# Fitting a nanobody to a helix and loop surface on an MGMT family protein

A surface that mixes oily and positively charged side chains poses two problems at once. A binder must cover the hydrophobic groups closely enough to exclude water, yet give any charged or polar group that it buries a partner in return. The site considered here, on an MGMT family protein from Thermoprotei, was such a surface: helices presented aromatic rings and leucines, loops supplied isoleucines and backbone groups, and both carried arginine.

Target sequence: MAEIIYALVQLIPLGFVTTYGEIAKVLGLSPRYVGKVLSTNRKPIVIPCHRVIMSNRDIGSYTINERKSRYFKRRLLELENVKFTSKGKVSKECIIKLFDVFGG

Starting nanobody (VHH): QVQLAETGGGLVQPGGARTLSCAASESLSSFLIMGWYRQAPGKPRELVAEIFFDGKTNYGDSLKGRFTISRDNAANTVNLQMNNLAPEDTALYYCNARAIRRLQYVDYWGQGTQVTVSS

All structures and binding effects described here were predicted by computation, and none is an experimental result. Residues are numbered sequentially along each chain, not by an antibody convention. Each candidate was made from, and compared with, the best design so far, called the reference.

## Candidate 1: Asn96Arg

Asn96, in the binder's CDR3, made only glancing contact with target Arg67. Substituting arginine gave a far poorer predicted binder, and the starting design remained the reference. The candidate could not be placed on the target with confidence. A long, positive side chain beside Arg67 may have brought both crowding and repulsion.

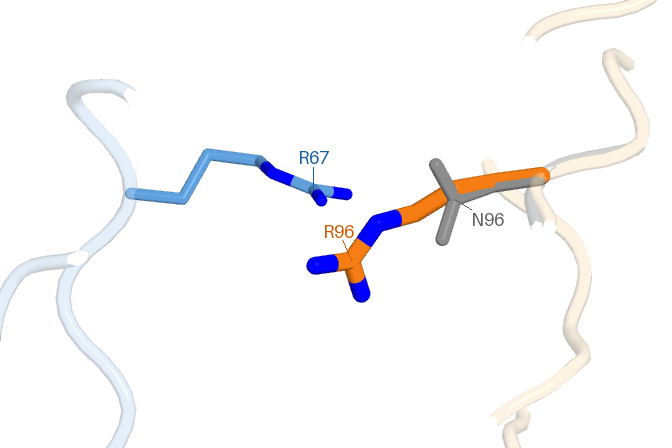
Asn96Arg is overlaid on the reference pose near target Arg67, with the old side chain gray, the new one orange and target residues blue. Each close-up shows one of several predicted models, with close polar atoms joined by dashes; the text follows the consensus of the predictions, so the two can differ.

## Candidate 2: Tyr105Leu

The ring of Tyr105 in CDR3 lay against target Pro44, Ile45, Ile64 and Phe72, spanning loops and helix. With leucine there, the modelled interaction became much weaker. No reliable pose emerged. Leucine is hydrophobic, but its smaller, branched shape probably could not cover the same surface as a flat ring.

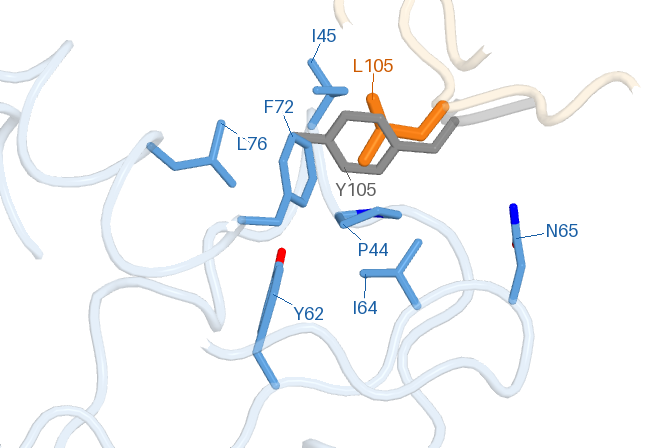
Tyr105Leu is shown with target Pro44, Ile45, Ile64, Phe72 and nearby residues.

## Candidate 3: Phe52Pro

Phe52 in CDR2 rested on the helical residues Phe72, Arg75 and Leu79 of the target. The proline candidate was a far poorer predicted binder, with no dependable binding geometry. Proline removes both the aromatic ring and the backbone NH, so lost packing and a distorted CDR2 were both plausible causes.

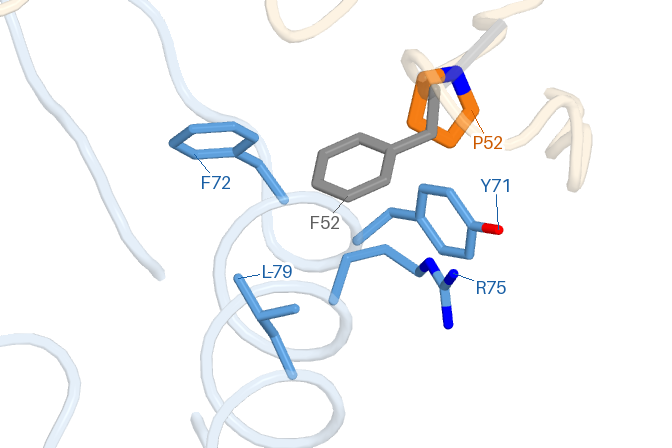
Phe52Pro is shown with target Tyr71, Phe72, Arg75 and Leu79.

## Candidate 4: Tyr105Arg

This substitution exchanged the binder ring contacting target Pro44, Ile45, Ile64 and Phe72 for a flexible, charged chain. Predicted binding weakened sharply, and the model settled on no convincing complex. These nonpolar neighbours presumably offered little compensation for stripping water from a guanidinium group.

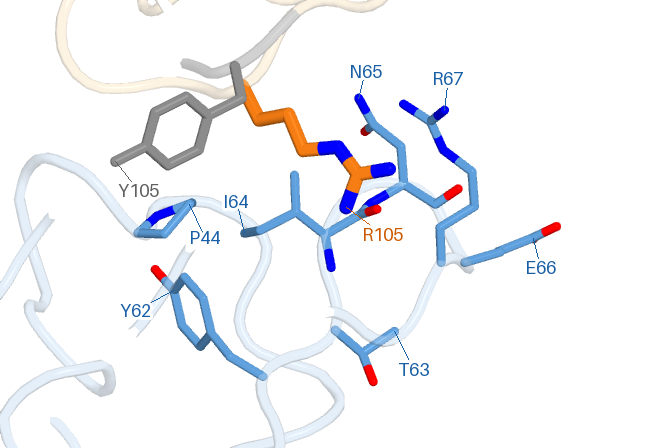
Tyr105Arg is overlaid on the reference pose near target Pro44, Tyr62, Ile64, Asn65 and Arg67.

## Candidate 5: Asp54Trp + Ile100Leu + Leu103Ile

Asp54 in CDR2 formed a salt bridge with target Arg75, while Ile100 and Leu103 in CDR3 both leaned on target Ile45. Together, the three substitutions made the modelled interaction much weaker, and the pose became uncertain. Tryptophan could not have kept the salt bridge, but the altered branching of the two CDR3 side chains might also have mattered.

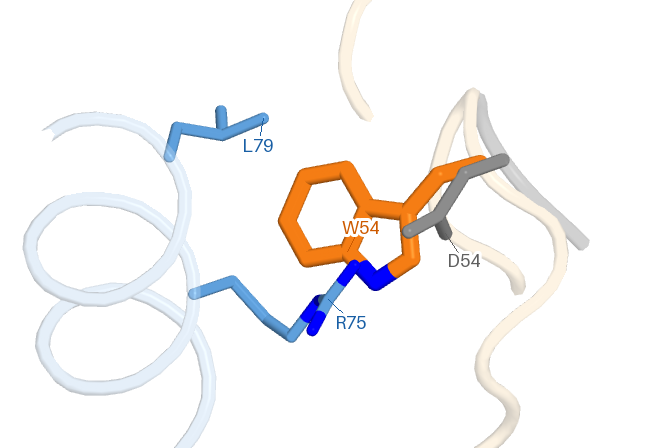
Asp54Trp is overlaid on the reference pose beside target Arg75 and Leu79.

## Candidate 6: Asp54Glu

Here the binder's partner for target Arg75 kept its negative charge and grew by one methylene group. The result was a far poorer predicted binder that lacked a trustworthy pose. Charge alone therefore seemed insufficient. The short reach of aspartate, or its ability to support a tight turn, may have been needed too.

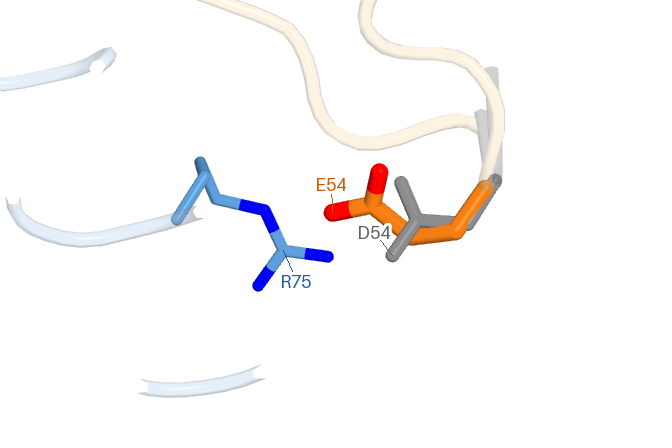
Asp54Glu is overlaid on the reference pose beside target Arg75.

## Candidate 7: Tyr105Lys

Lysine took the place of the binder tyrosine that covered target Pro44, Ile45, Ile64 and Phe72. The modelled interaction was again much weaker, and no orientation was well supported. Leucine, arginine and lysine differ widely, but all lack an aromatic ring, suggesting that this patch called for a broad, rigid face.

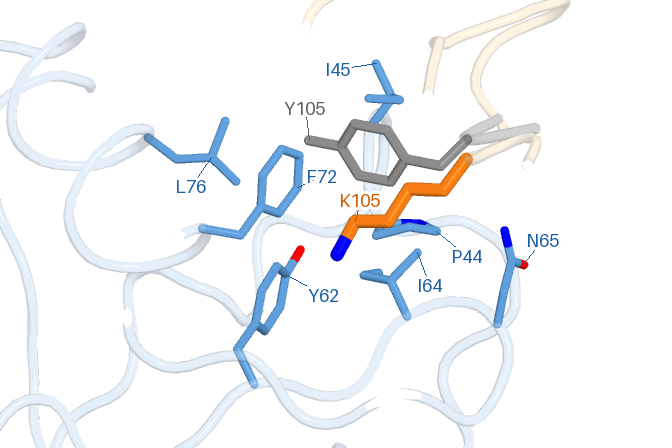
Tyr105Lys is overlaid on the reference pose near target Pro44, Ile45, Ile64 and Phe72.

## Candidate 8: Phe52Tyr

This substitution added a hydroxyl to the CDR2 ring lying on target Phe72, Arg75 and Leu79. The modelled interaction became stronger, and the candidate became the reference.

Tyr52 kept Phe72 and Arg75 but exchanged Leu79 for target Tyr71. Meanwhile, binder Ile33 and Glu50 lost their packing against Tyr71, and binder Lys56 lost its backbone hydrogen bond to it. Tyrosine preserved the ring that proline had removed, and its polar edge may have suited the partly polar surroundings, although no hydrogen bond from the hydroxyl was identified.

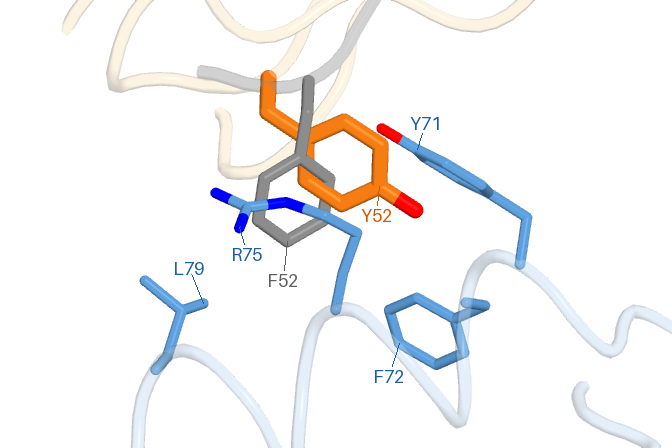
Phe52Tyr is shown with target Tyr71, Phe72, Arg75 and Leu79.

## Candidate 9: Leu32Ile

Leu32 in CDR1 sat against target Phe72. Its isomer isoleucine made a far poorer predicted binder, so the Tyr52 design stayed the reference.

Ile32 still reached Phe72, but the pose shifted. Binder Thr57 lost a backbone hydrogen bond to target Tyr71, and binder Asp107 no longer packed against target Asn65. Moving the branch closer to the backbone may have changed how the whole nanobody was seated.

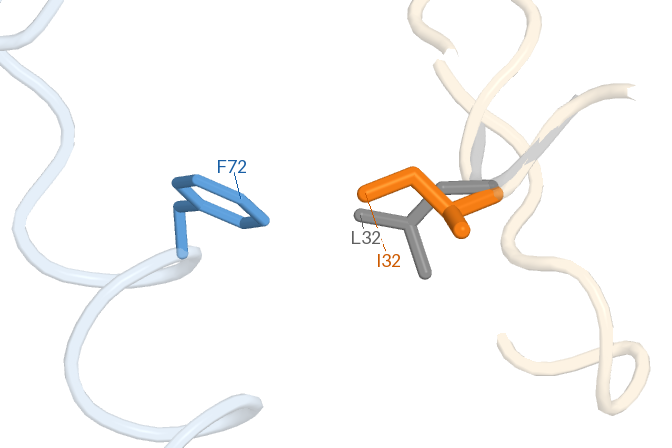
Leu32Ile is shown against target Phe72.

## Candidate 10: Ile33Leu

The adjacent CDR1 residue, Ile33, also touched target Phe72. Predicted binding fell steeply when it became leucine, and the model could not locate the nanobody reliably. With size and hydrophobicity unchanged, a shape mismatch in this particular background was possible, but no contacts were available to confirm it.

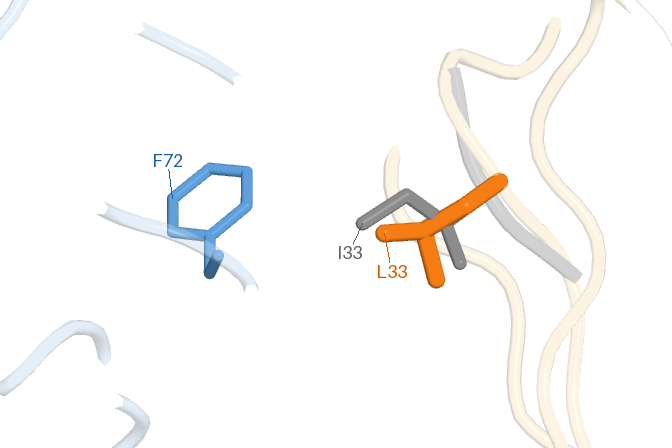
Ile33Leu is overlaid on the reference pose beside target Phe72.

## Candidate 11: Leu103Thr

In the reference, Leu103 of CDR3 contacted the target loop at Ile45 and Val46. Threonine gave a better predicted binder and was carried forward with Tyr52.

Thr103 packed against target Lys43 and Val46 and formed a backbone-to-backbone hydrogen bond with Ile45. Elsewhere, binder Asn96 gained a hydrogen bond to target Arg67, while binder Asp107 lost its packing on target Asn65. The smaller side chain probably let the two main chains approach closely enough to pair.

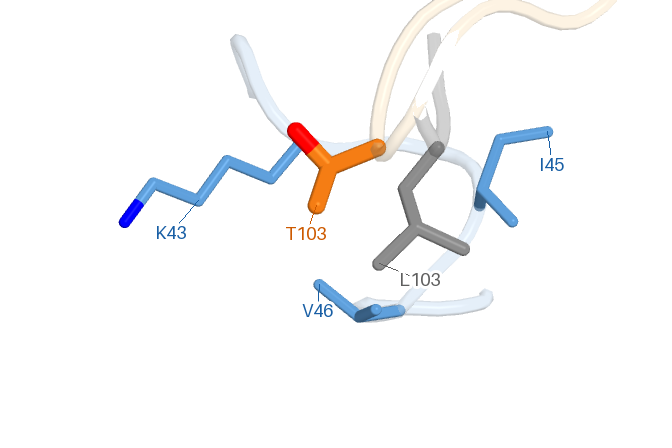
Leu103Thr is shown with target Lys43, Ile45 and Val46.

## Candidate 12: Ile33Leu + Thr57Ser + Arg102Gly

Binder Ile33 touched target Phe72, Thr57 in CDR2 made a backbone hydrogen bond to target Tyr71, and Arg102 in CDR3 only grazed target Ile45. The combination strengthened the modelled interaction, and all three substitutions entered the reference.

Each new residue kept its predecessor's contact, so the contacts did not explain the gain. Glycine might have relaxed CDR3 or helped by removing a positive charge near a basic surface, but no substitution could be credited individually. Ile33Leu had been strongly unfavorable by itself, before Thr103 was present, so its effect apparently depended on the surrounding sequence.

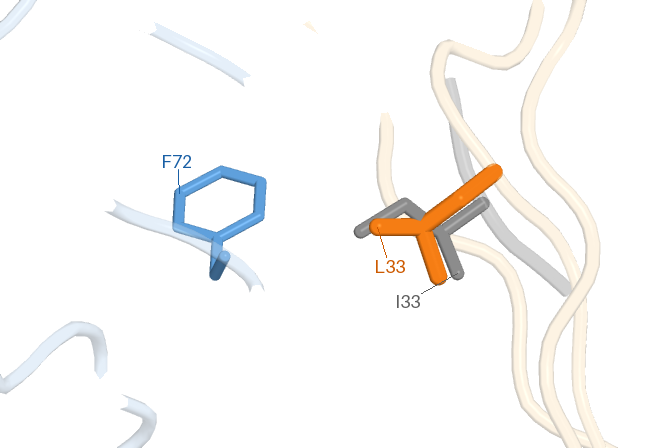
Ile33Leu is shown against target Phe72.

## Candidate 13: Asn58Gln + Arg98Leu + Tyr105Phe

Asn58 in CDR2 rested on target Tyr71. Arg98 in CDR3 packed against target Ile64 and Phe72 and hydrogen-bonded to the Ile64 backbone, despite lying near the like charge of target Arg67. Binder Tyr105 retained its hydrophobic contacts and now had a backbone hydrogen bond to target Asn65. Changing all three produced a far poorer predicted binder, and the reference stood.

Gln58 still met Tyr71. Leu98 preserved the packing but lost the hydrogen bond, while Phe105 traded Ile64 for target Leu76 and kept its other contacts. A looser hold on Ile64 was a plausible cause, though the three effects could not be separated.

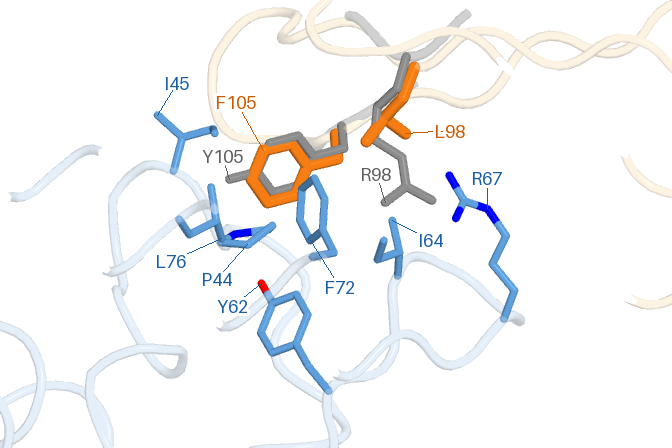
Tyr105Phe and Arg98Leu are shown with target Pro44, Ile45, Ile64, Arg67, Phe72 and Leu76.

## Candidate 14: Lys56Gln

Lys56 in CDR2 lay along target Arg75, placing two positive charges close together. With neutral glutamine, the modelled interaction grew much weaker and no credible pose was found. Lysine's long hydrocarbon stem may have provided packing that outweighed the repulsion.

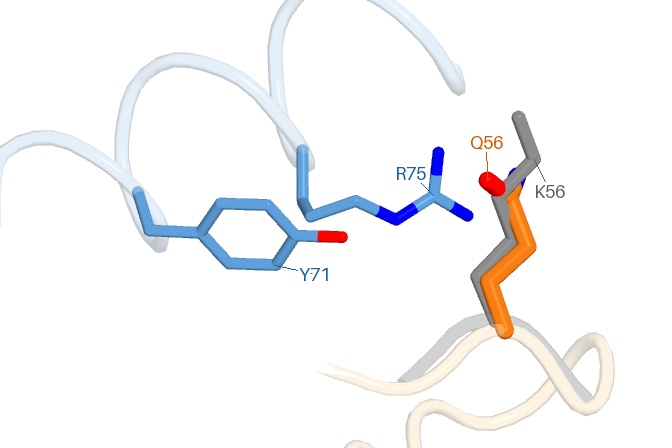
Lys56Gln is overlaid on the reference pose near target Tyr71 and Arg75.

## Candidate 15: Arg98Asn

This substitution shortened and neutralized the binder arginine that contacted target Ile64 and Phe72 and lay near Arg67. The candidate was a poorer predicted binder and was set aside.

Asn98 merely brushed target Ile64, Asn65, Arg67 and Phe72, although binder Tyr105 gained contact with target Leu76. Like leucine, asparagine failed to reproduce the hydrogen bond to the Ile64 backbone. Arginine's combination of reach and a hydrogen-bonding tip seemed worth its electrostatic cost.

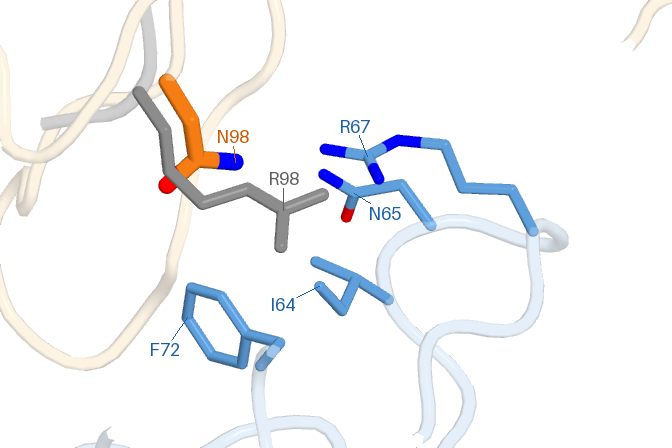
Arg98Asn is shown with target Ile64, Asn65, Arg67 and Phe72.

## Candidate 16: Ile100Tyr

Ile100 in CDR3 made a compact hydrophobic contact with target Ile45. Introducing tyrosine greatly weakened the modelled interaction. Tyr100 still packed against Ile45, so the contacts left the decline unexplained, though the larger ring may have been hard for CDR3 to accommodate.

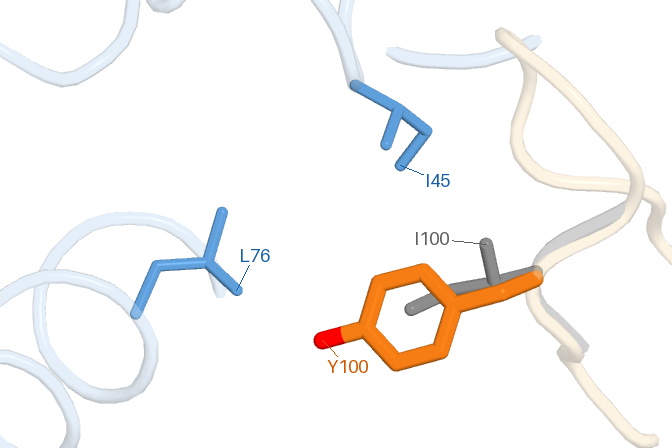
Ile100Tyr is shown with target Ile45 and Leu76.

## Candidate 17: Lys56Asp + Tyr105Arg + Val106Ile

Binder Lys56 lay on target Arg75, Tyr105 covered the patch around target Ile64 and Phe72, and Val106 in CDR3 lightly touched target Asn65. The triple substitution yielded a far poorer predicted binder with no well-defined pose. Aspartate might in principle have paired with Arg75, but both Tyr105Arg and the loss of Lys56 had already been unfavorable separately. The contribution of Ile106 remained unknown.

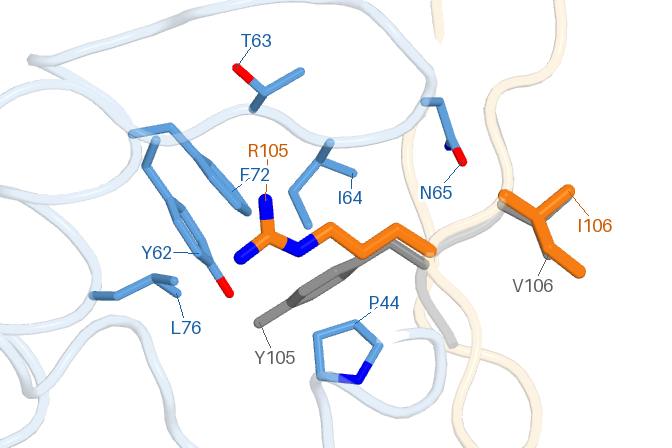
Tyr105Arg and Val106Ile are overlaid on the reference pose near target Pro44, Ile64, Asn65 and Phe72.

## The resulting design: Ile33Leu + Phe52Tyr + Thr57Ser + Arg102Gly + Leu103Thr

Candidate 12 was the best overall. It was a far better predicted binder than the starting nanobody, and its interface was modelled with confidence.

Final sequence: QVQLAETGGGLVQPGGARTLSCAASESLSSFLLMGWYRQAPGKPRELVAEIYFDGKSNYGDSLKGRFTISRDNAANTVNLQMNNLAPEDTALYYCNARAIRGTQYVDYWGQGTQVTVSS

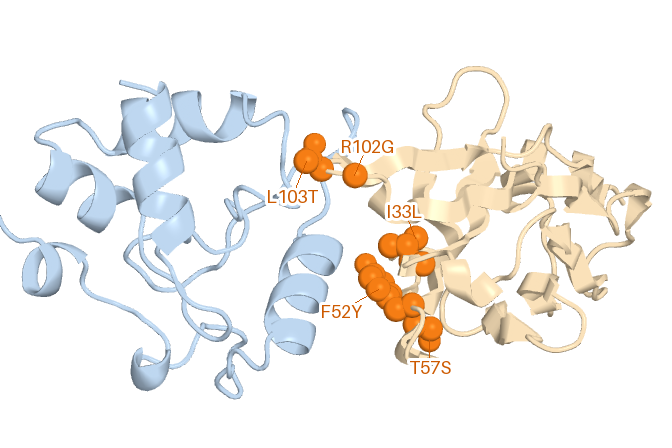
The final complex is shown with the target pale blue, the binder pale orange and the side chains that differ from the start as orange spheres.

## What the predictions favored at this site

On the helical side, the predictions favored hydrophobic cover for target Phe72, supplied by binder Leu32, Leu33, Tyr52, Arg98 and Tyr105. Aromatic residues suited positions 52 and 105, with tyrosine preferred at both, although phenylalanine at 105 was tried only in combination. Target Arg75 was best met by a short acid at binder position 54 and the long stem of Lys56. Binder Phe53 covered target Leu79, while Ser57 and Asn58 engaged target Tyr71.

Along the target loops, the predictions favored backbone hydrogen bonds and compact packing. A small threonine at binder position 103 accompanied main-chain pairing with Ile45, binder Ile100 packed on that same residue, and binder Gln104 and Arg98 bonded to the backbones of Arg42 and Ile64, respectively. Target Arg67 was held by a salt bridge from binder Asp107 and by framework Tyr37 and Trp109.

The changes to avoid were loss of the ring at binder position 52 or 105, arginine at 96, a bulky ring at 100, and removal of Lys56 or Arg98 merely because a like charge lay nearby. Even conservative substitutions at 32, 33 and 54 could carry large predicted penalties, and position 33 showed that such a penalty need not persist in another sequence background.